The difficulty with this site is that it is mostly grease. Strands present a broad patch of aliphatic and aromatic side chains, with a few charged residues at the rim and greasy loops alongside. A binder has to cover the patch with side chains that fit, and spend its polar groups only where the target can answer them. The target is a DUF91 domain-containing protein from Gammaproteobacteria, and the binder is a nanobody. Everything here is computed, not measured: both the structures and the verdicts on binding come from a model's scoring of the interface.

Target sequence: MISILMGVEIDLEVLTDKGRIDGVLALEDKIYLIEFKYGKAGTKMDSLTKQAIKQIQTKNYGERFLNESRPRLLLGVGFVEKEIGYKLITDS

Starting nanobody, the first template: QVQLQESGGGLVQPGGSLRLSCAASGLPFFVIIVSWYRQAPGKERELVATTTVLRGSIQYADSVKGRFTISRDNAKNTVSLQMNSLKPEDTAVYYCNLMAVNPYGVREYWGQGTQVTVSS

Structure prediction before any mutation:
């Protein structure tokens, strides 16, 4: 499904040669790569969001982004117990 | 300007039902998570129900599973929480929350809240 909101392109559950990325949100000037992680009770939010980021980095090796000039931002979102948290880093 | 408005709260007897709605306007960005939270007097705010827009995964707090249902209407840009079999411990202010990605980064947006009172 492609949703266009004033220059926004969205790809859901994007497959790469390294696996599946939960979401790719391409804006005019940057790209968000998004992963969600669900943790058991007691899991630290920081650990969960770091795992999500690491998973994006592993999957981001695909050929899809080799010629992309826009900066990529990695967004790891965690769900544990009754909390939601996130970590956002620049891909460099 | 992003604006969130909850509606559907009120006073109801134990065992009754309410349907909360959250209408969003002014969203020049992509919503990735929609959540309902509640806060009872003197208590910390707690997550009640959440859904991811990208994967459609739904999570509920254990205390509301089987009684509450979160749903979305993308065409109307609204989110609803159907609350059945209400109990006095469900009494709280209920808040809609959106986590979104926009040109400036990740943002959370909160509604003003709607009071739900379940009294015997």
């Amino acid at each position: 499904m492609i949703s266009i909101l004033m220059g926004v392109e969205i790809d859901l559950e994007v497959l790469t040669d390294k696996g599946r990325i939960d979401g790719v949100l391409a804006l005019e000037d940057k790209i968000y790569l998004i992963e969600f992680k669900y943790g058991k009770a007691g899991t630290k939010m920081d650990s969960l969001t770091k795992q999500a980021i690491k998973q994006i980095q592993t999957k981001n090796y695909g050929e899809r982004f080799l010629n992309e000039s826009r900066p990529r931002l990695l967004l790891g979102v965690g769900f544990v117990e009754k909390e939601i948290g996130y970590k956002l880093i620049t891909d460099s | 300007q992003v604006q969130l408005q909850e509606s559907g709260g009120g006073l109801v007897q134990p065992g009754g039902s309410l349907r909360l709605s959250c209408a969003a306007s002014g969203l020049p960005f992509f919503v990735i998570i929609v959540s309902w939270y509640r806060q009872a007097p003197g208590k910390e705010r707690e997550l009640v129900a959440t859904t991811t827009v990208l994967r459609g995964s739904i999570q509920y707090a254990d205390s509301v599973k089987g009684r509450f249902t979160i749903s979305r209407d993308n065409a109307k840009n609204t989110v609803s929480l159907q609350m059945n079999s209400l109990k006095p411990e469900d009494t709280a202010v209920y808040y809609c929350n959106l986590m979104a990605v926009n040109p400036y980064g990740v943002r959370e947006y909160w509604g003003q809240g709607t009071q739900v009172t379940v009294s015997s």

Numbering runs sequentially along each chain, so it won't match the usual antibody schemes. In the starting model, the nanobody's CDR1 and CDR2 cover target residues Ile10, Leu12, Leu25, Phe36 and Phe79, while CDR3 sits by target Tyr32, Leu75 and Tyr86. Each trial mutates the current template, which is replaced only when a variant beats it.

### Trial 1: F29Y, I33V, T52Y

All three positions are in the binder's first two CDR loops. Phe29 only grazed target Leu5, Ile33 packed against Phe36, Phe79 and Ile84, and Thr52 sat on Phe36 and Phe79. With the three mutations together, the modelled interface deteriorated, and the template stayed. The model gave no reliable placement for the variant, so its new contacts can't be read. One possible reason is size: tyrosine is much bulkier than threonine at a spot already in contact with two phenylalanines.

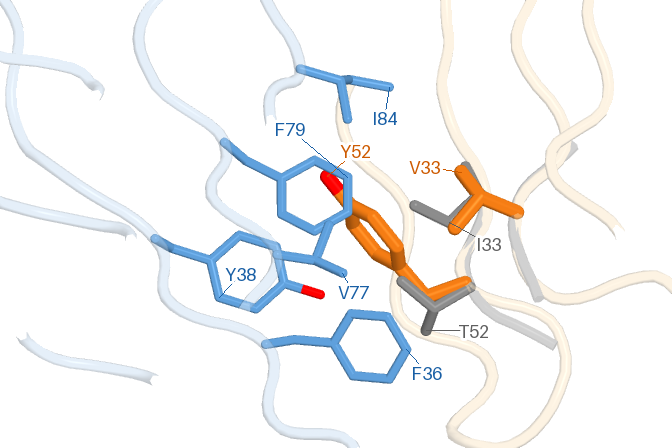
Close-up of I33V and T52Y laid onto the template's pose, with the old side chains gray, the new ones orange and target residues Phe36, Tyr38, Val77, Phe79 and Ile84 blue. Throughout, dashed lines are the polar contacts of just the one model drawn; the description keeps to bonds found in a majority of the models.

### Trial 2: S57A, M99Y

Ser57, in CDR2, lightly touched target Tyr38. Met99, in CDR3, packed on the ring of target Tyr86. The variant was expected to be a weaker binder, so the template was kept. No trustworthy pose came out of it. Tyrosine is more rigid and more polar than methionine, which may have suited this greasy contact less well, but the serine change can't be separated from it.

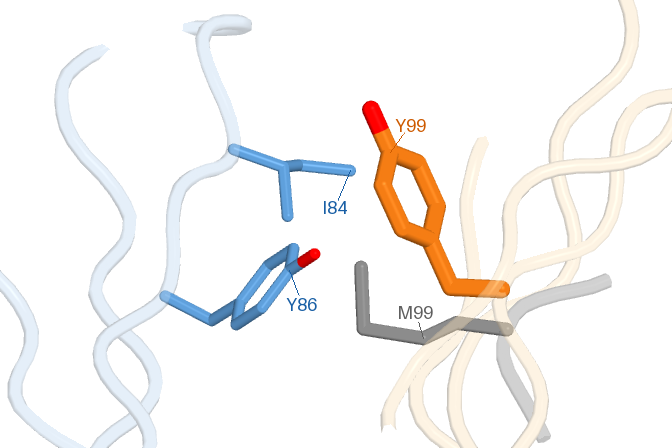
Close-up of M99Y beside target residues Ile84 and Tyr86.

### Trial 3: L54F, R55Y, V101M

Leu54 in CDR2 nestled among target Leu12, Gly23, Ile34 and Phe36. Its neighbor Arg55 formed a salt bridge with target Asp22, though it also lay near the like-charged Arg20. Val101 in CDR3 packed on target Tyr32. The predicted effect of the trio was negative, and the template didn't change. The model couldn't place this variant dependably either. Tyrosine can't replace arginine's positive charge opposite Asp22, which may be part of the cost.

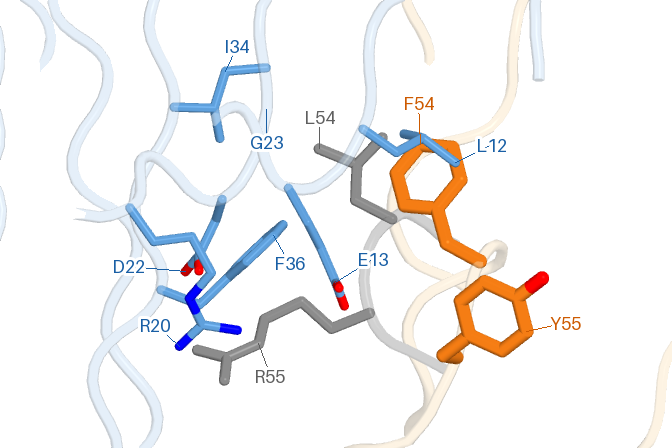
Close-up of L54F and R55Y laid onto the template's pose, with target residues Leu12, Glu13, Arg20, Asp22, Gly23, Ile34 and Phe36.

### Trial 4: P28I, I33V, E108F

Pro28 in CDR1 and Glu108 in CDR3 had no steady contact with the target. Ile33 packed on target Phe36, Phe79 and Ile84. The modelled interface improved greatly, and all three mutations were carried into a new template. Phe108 now packed on target Tyr86, Ile28 brushed Ile4 and Leu5, and Val33 kept both phenylalanines but lost Ile84. The binding pose also shifted, and Met99 gained target Val77. Swapping an idle charge for an aromatic ring beside Tyr86 is a plausible source of the gain, though the three mutations were never separated.

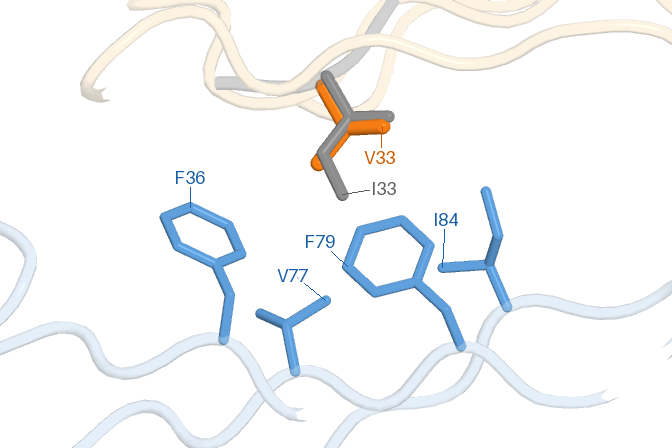
Close-up of I33V with target residues Phe36, Val77, Phe79 and Ile84.

### Trial 5: F30M, R55N

In the new template, CDR1 residue Phe30 packed on target Leu25, and Arg55 still held its salt bridge with Asp22. By the model, this pair left binding about where it was, so the template stood. Met30 reached target Val8 and Ile10 as well as Leu25, while Asn55 only skimmed Asp22 and Phe36. The wider greasy contact may have offset the lost charge pairing.

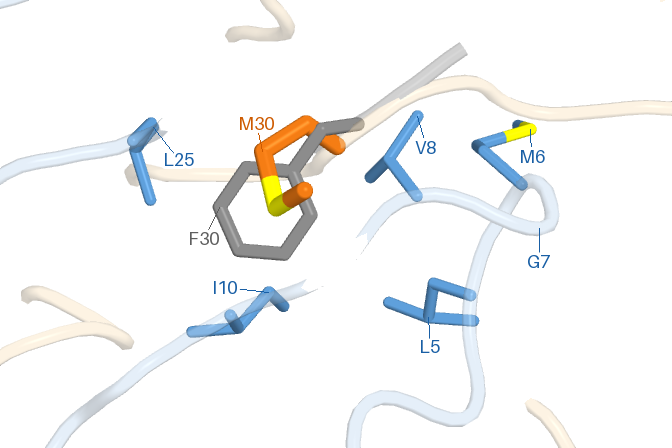
Close-up of F30M with target residues Leu5, Met6, Gly7, Val8, Ile10 and Leu25.

### Trial 6: I32V, F108N

Ile32 in CDR1 made light contact with target Ile34, Phe36, Leu75 and Val77, and Phe108 packed on Tyr86. The double mutant was much less likely to bind, by the model, and was dropped. Val32 kept only the touches to Ile34 and Phe36, and Asn108 barely met Tyr86. Both mutations shrink a hydrophobic side chain, and asparagine adds polarity, so a loss of greasy contact is the likely reason.

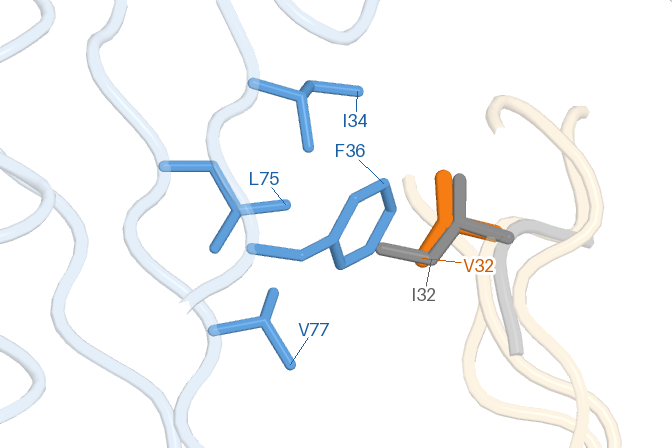
Close-up of I32V with target residues Ile34, Phe36, Leu75 and Val77.

### Trial 7: F30L, Y104R, G105V

Phe30 sat on target Leu25. In CDR3, Tyr104 grazed target Tyr32, and the backbone of Gly105 hydrogen-bonded to that same tyrosine. The modelled interface deteriorated sharply, leaving the template in place. Leu30 held on to Leu25, and Arg104 gained a hydrogen bond to target Thr90. Val105, however, lost its backbone bond and only touched Leu88, while Val106 let go of Leu75. The upset within CDR3 looks like the likelier cause.

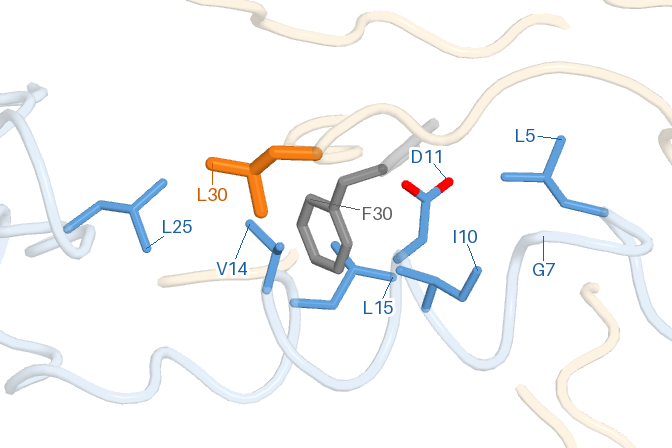
Close-up of F30L with target residues Leu5, Gly7, Ile10, Asp11, Val14, Leu15 and Leu25.

### Trial 8: T52M, R55Q

Thr52 packed on target Phe36 and Phe79, and Arg55 was paired with Asp22. This variant was expected to be a weaker binder, and the template remained. Met52 covered the same two phenylalanines, and Gln55 packed on Asp22 and Phe36. Gln55 is neutral, so the salt bridge was gone, which may explain the drop. The extra bulk at 52 could also have contributed.

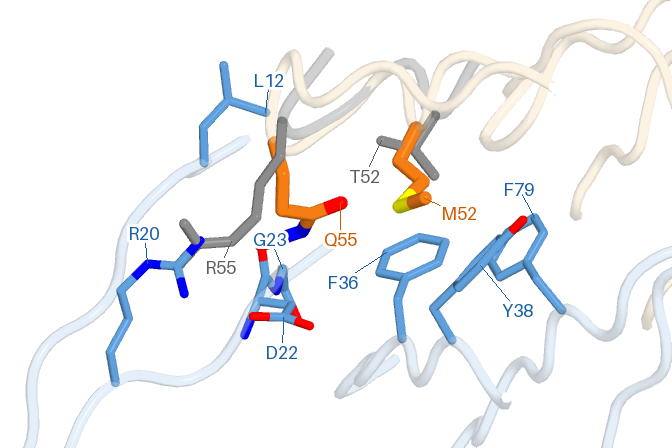
Close-up of T52M and R55Q with target residues Leu12, Arg20, Asp22, Gly23, Phe36, Tyr38 and Phe79.

### Trial 9: L27F, F30L, V106K

Leu27 in CDR1 packed on target Ile4, Phe30 on Leu25, and Val106 in CDR3 on Leu75 and Tyr86. The predicted effect was strongly negative, so nothing was carried forward. The model found no dependable pose. Lysine's charge is a poor match for the greasy surroundings of Val106, and that is the simplest inference.

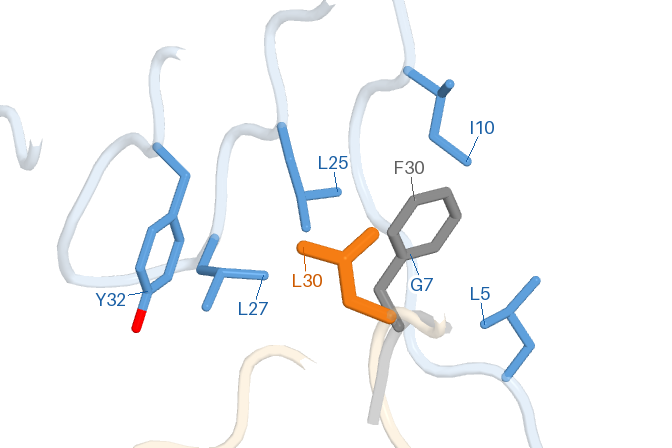
Close-up of F30L laid onto the template's pose, with target residues Leu5, Gly7, Ile10, Leu25, Leu27 and Tyr32.

### Trial 10: V33W, F108W

Val33 packed on target Phe36 and Phe79, and Phe108 on Tyr86. With tryptophan at both positions, the variant was far less likely to bind, by the model, and the template held. Its pose was too uncertain to interpret. Tryptophan is much larger than valine, so crowding at position 33 is a reasonable suspicion.

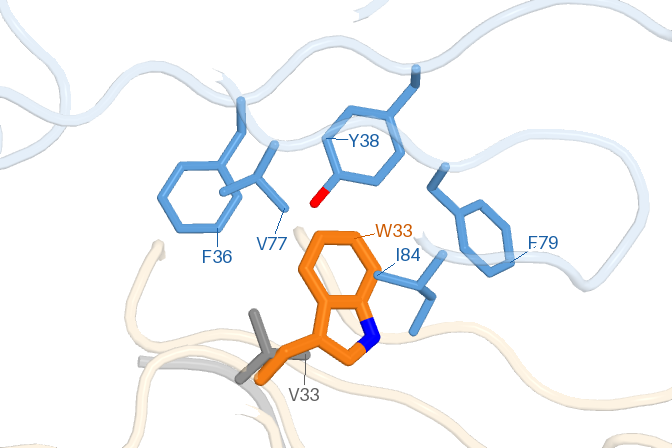
Close-up of V33W with target residues Phe36, Tyr38, Val77, Phe79 and Ile84.

### Trial 11: F29A, F30L, G105R

Phe29 lightly touched target Ile4 and Met6, Phe30 packed on Leu25, and Gly105 gave its backbone hydrogen bond to Tyr32. The modelled interface got worse, and the template was retained. Ala29 kept only a faint touch on Ile4. Leu30 covered Leu25 and Leu27, but Arg105 merely grazed Leu88 and its backbone bond was lost, as was the one from Pro103 to target Lys30. Those losses may have outweighed new packing by the binder's Val31 and Tyr104.

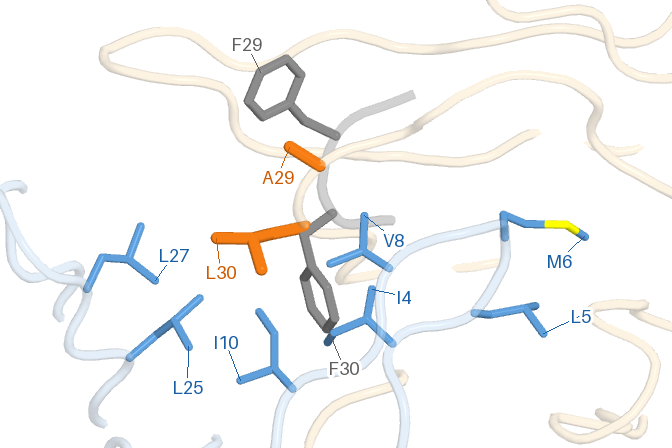
Close-up of F29A and F30L with target residues Ile4, Leu5, Met6, Val8, Ile10, Leu25 and Leu27.

### Trial 12: I28V, R55I, F108H

Ile28 brushed target Ile4 and Leu5, Arg55 bridged to Asp22, and Phe108 packed on Tyr86. Together these mutations made for a much weaker predicted binder, and the template went on unchanged. Val28 lost its steady contact and His108 barely reached Tyr86. Ile55 packed on target Glu13 and Asp22, two acids that a hydrophobic side chain can't satisfy, which probably didn't help.

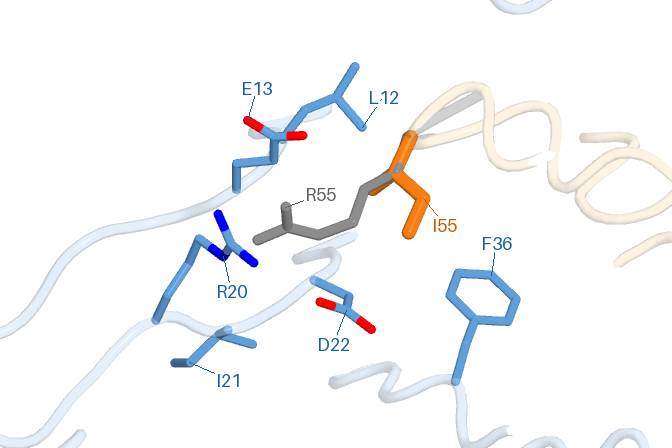
Close-up of R55I with target residues Leu12, Glu13, Arg20, Ile21, Asp22 and Phe36.

### Trial 13: I28V, V101Y, N102Y

Ile28 touched target Ile4 and Leu5. Val101 packed on Tyr32, and the backbone of Asn102 hydrogen-bonded to that same residue. The predicted effect was again heavily negative, with the template kept. No reliable pose emerged. Two large tyrosines side by side in CDR3 may simply have been too bulky next to Tyr32.

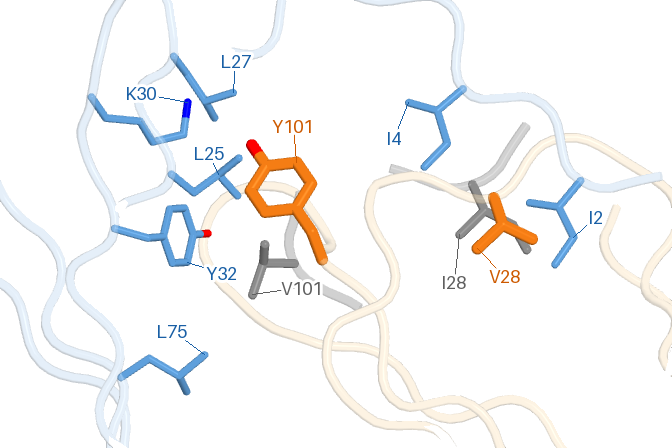
Close-up of I28V and V101Y with target residues Ile2, Ile4, Leu25, Leu27, Lys30, Tyr32 and Leu75.

### Trial 14: I32N, R55K

Ile32 lightly touched target Ile34, Phe36, Leu75 and Val77, and Arg55 held Asp22. The modelled interface deteriorated badly, and the template survived. Lys55 kept a salt bridge with Asp22 and packed on Phe36, so charge at 55 was preserved. Asn32 still packed on Phe36, but it placed a polar group against a greasy surface, the more likely problem.

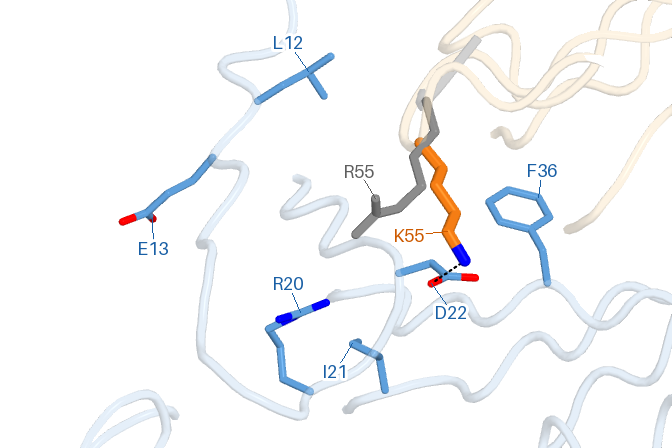
Close-up of R55K with target residues Leu12, Glu13, Arg20, Ile21, Asp22 and Phe36.

### Trial 15: F30L, L54S, R55K

Phe30 packed on target Leu25, Leu54 on Ile10, Leu12, Ile34 and Phe36, and Arg55 was bridged to Asp22. The model saw no real difference in binding, so the template was not replaced. Leu30 covered Ile10 and Leu25, Ser54 kept only Phe36, and Lys55 just touched Glu13. The binder's Phe29 and Ile32 picked up new hydrophobic contacts, which may have made up for what was lost in CDR2.

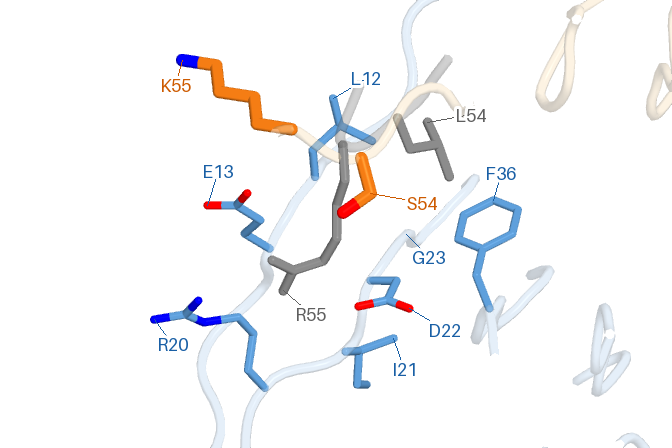
Close-up of L54S and R55K with target residues Leu12, Glu13, Arg20, Ile21, Asp22, Gly23 and Phe36.

### Trial 16: G105L, F108S

Gly105 hydrogen-bonded to target Tyr32 through its backbone, and Phe108 packed on Tyr86. The variant was expected to be a far weaker binder, and the template stayed. Leu105 only brushed Tyr32, the backbone bond from Asn102 disappeared too, and Ser108 had no steady contact. Serine is too small and polar to stand in for phenylalanine's packing, a likely part of the loss.

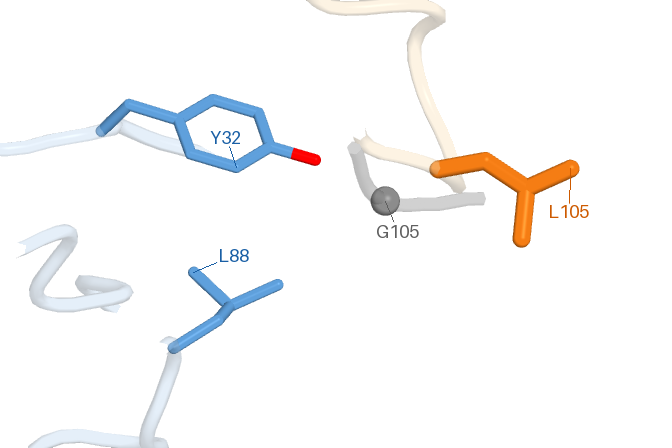
Close-up of G105L with target residues Tyr32 and Leu88.

### Trial 17: F29Y, M99L

Phe29 lightly touched target Ile4 and Met6, and Met99 packed on Val77 and Tyr86. The modelled interface improved, and both mutations joined the template. Tyr29 packed on target Met6, Val8 and Leu27, while Leu99 kept both of its partners. The pose shifted again: Ile32 now packed on Phe36 and Val53 on Leu12, but Glu46 lost Lys82, and Leu54 gave up Leu12 and Ile34 while gaining Asp22. The fuller contact at 29 is a plausible reason, though the two mutations weren't tested apart.

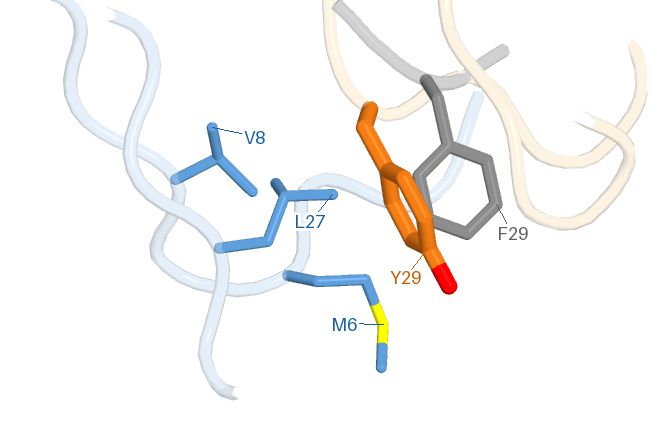
Close-up of F29Y with target residues Met6, Val8 and Leu27.

### Trial 18: F30M, S57N, L99G

Phe30 now packed on target Ile10 and Leu25, Ser57 skimmed Tyr38, and Leu99 sat on Val77 and Tyr86. The triple mutant was much less likely to bind, by the model, and the template was left as it was. It had no pose worth reading. Glycine has no side chain to cover Val77 and Tyr86, which is the likeliest weakness.

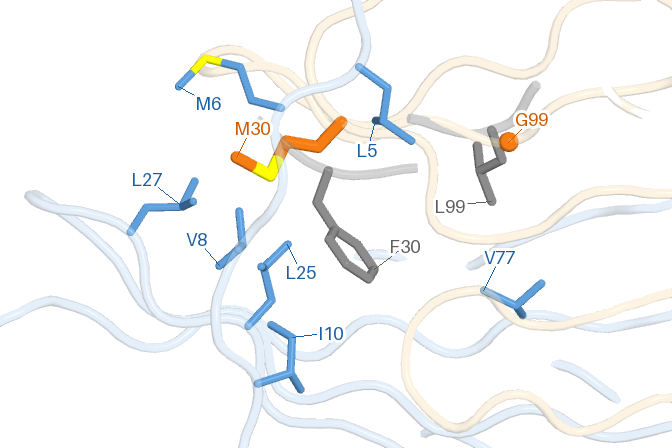
Close-up of F30M and L99G with target residues Leu5, Met6, Val8, Ile10, Leu25, Leu27 and Val77.

### Where it ended up

The best design overall is the Trial 17 variant, predicted to bind far better than the starting nanobody. It carries P28I, F29Y, I33V, M99L and E108F.

Final sequence: QVQLQESGGGLVQPGGSLRLSCAASGLIYFVIVVSWYRQAPGKERELVATTTVLRGSIQYADSVKGRFTISRDNAKNTVSLQMNSLKPEDTAVYYCNLLAVNPYGVRFYWGQGTQVTVSS

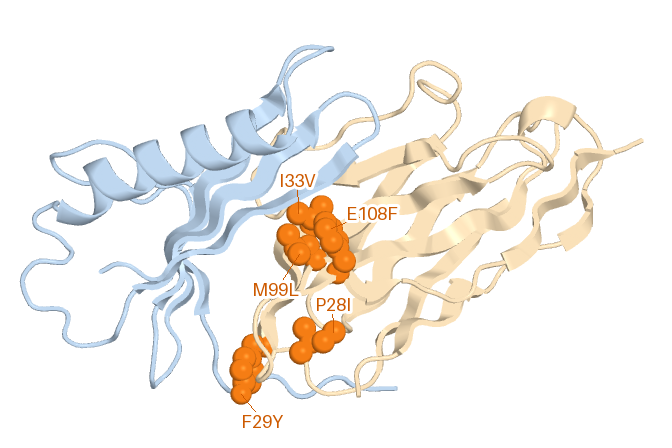
The whole final complex, with the target pale blue, the binder pale orange and the side chains that differ from the start shown as orange spheres.

### What this target wants from a binder

The predictions favor hydrophobic side chains of the right size across the middle of the site. At binder position 33, valine fits against target Phe36 and Phe79, and tryptophan appeared only in a failing pair. Position 32 seems to want isoleucine, as both valine and asparagine came with large predicted losses. Position 99 favors leucine, facing Val77 and Tyr86, and position 108 favors phenylalanine on Tyr86. Asparagine, tryptophan, histidine and serine at 108 all sat in much weaker variants, always with other mutations.

Position 30 is more forgiving. Leucine and methionine each appeared once without a predicted loss, and their failures came with other mutations. Tyrosine at 29 is favored in the final setting, but it also appeared in the losing Trial 1, so its value may depend on its neighbors.

Arg55 is a reasonable partner for target Asp22, yet two variants without that salt bridge held level, so it looks helpful at most. In CDR3, keep Gly105, whose replacements always lost the backbone bond to Tyr32, and keep Val106 greasy. Avoid polar or charged side chains facing the hydrophobic patch, and avoid added bulk at positions 52 and 101. Most of these lessons come from combined mutations, so single mutants would be the natural next check.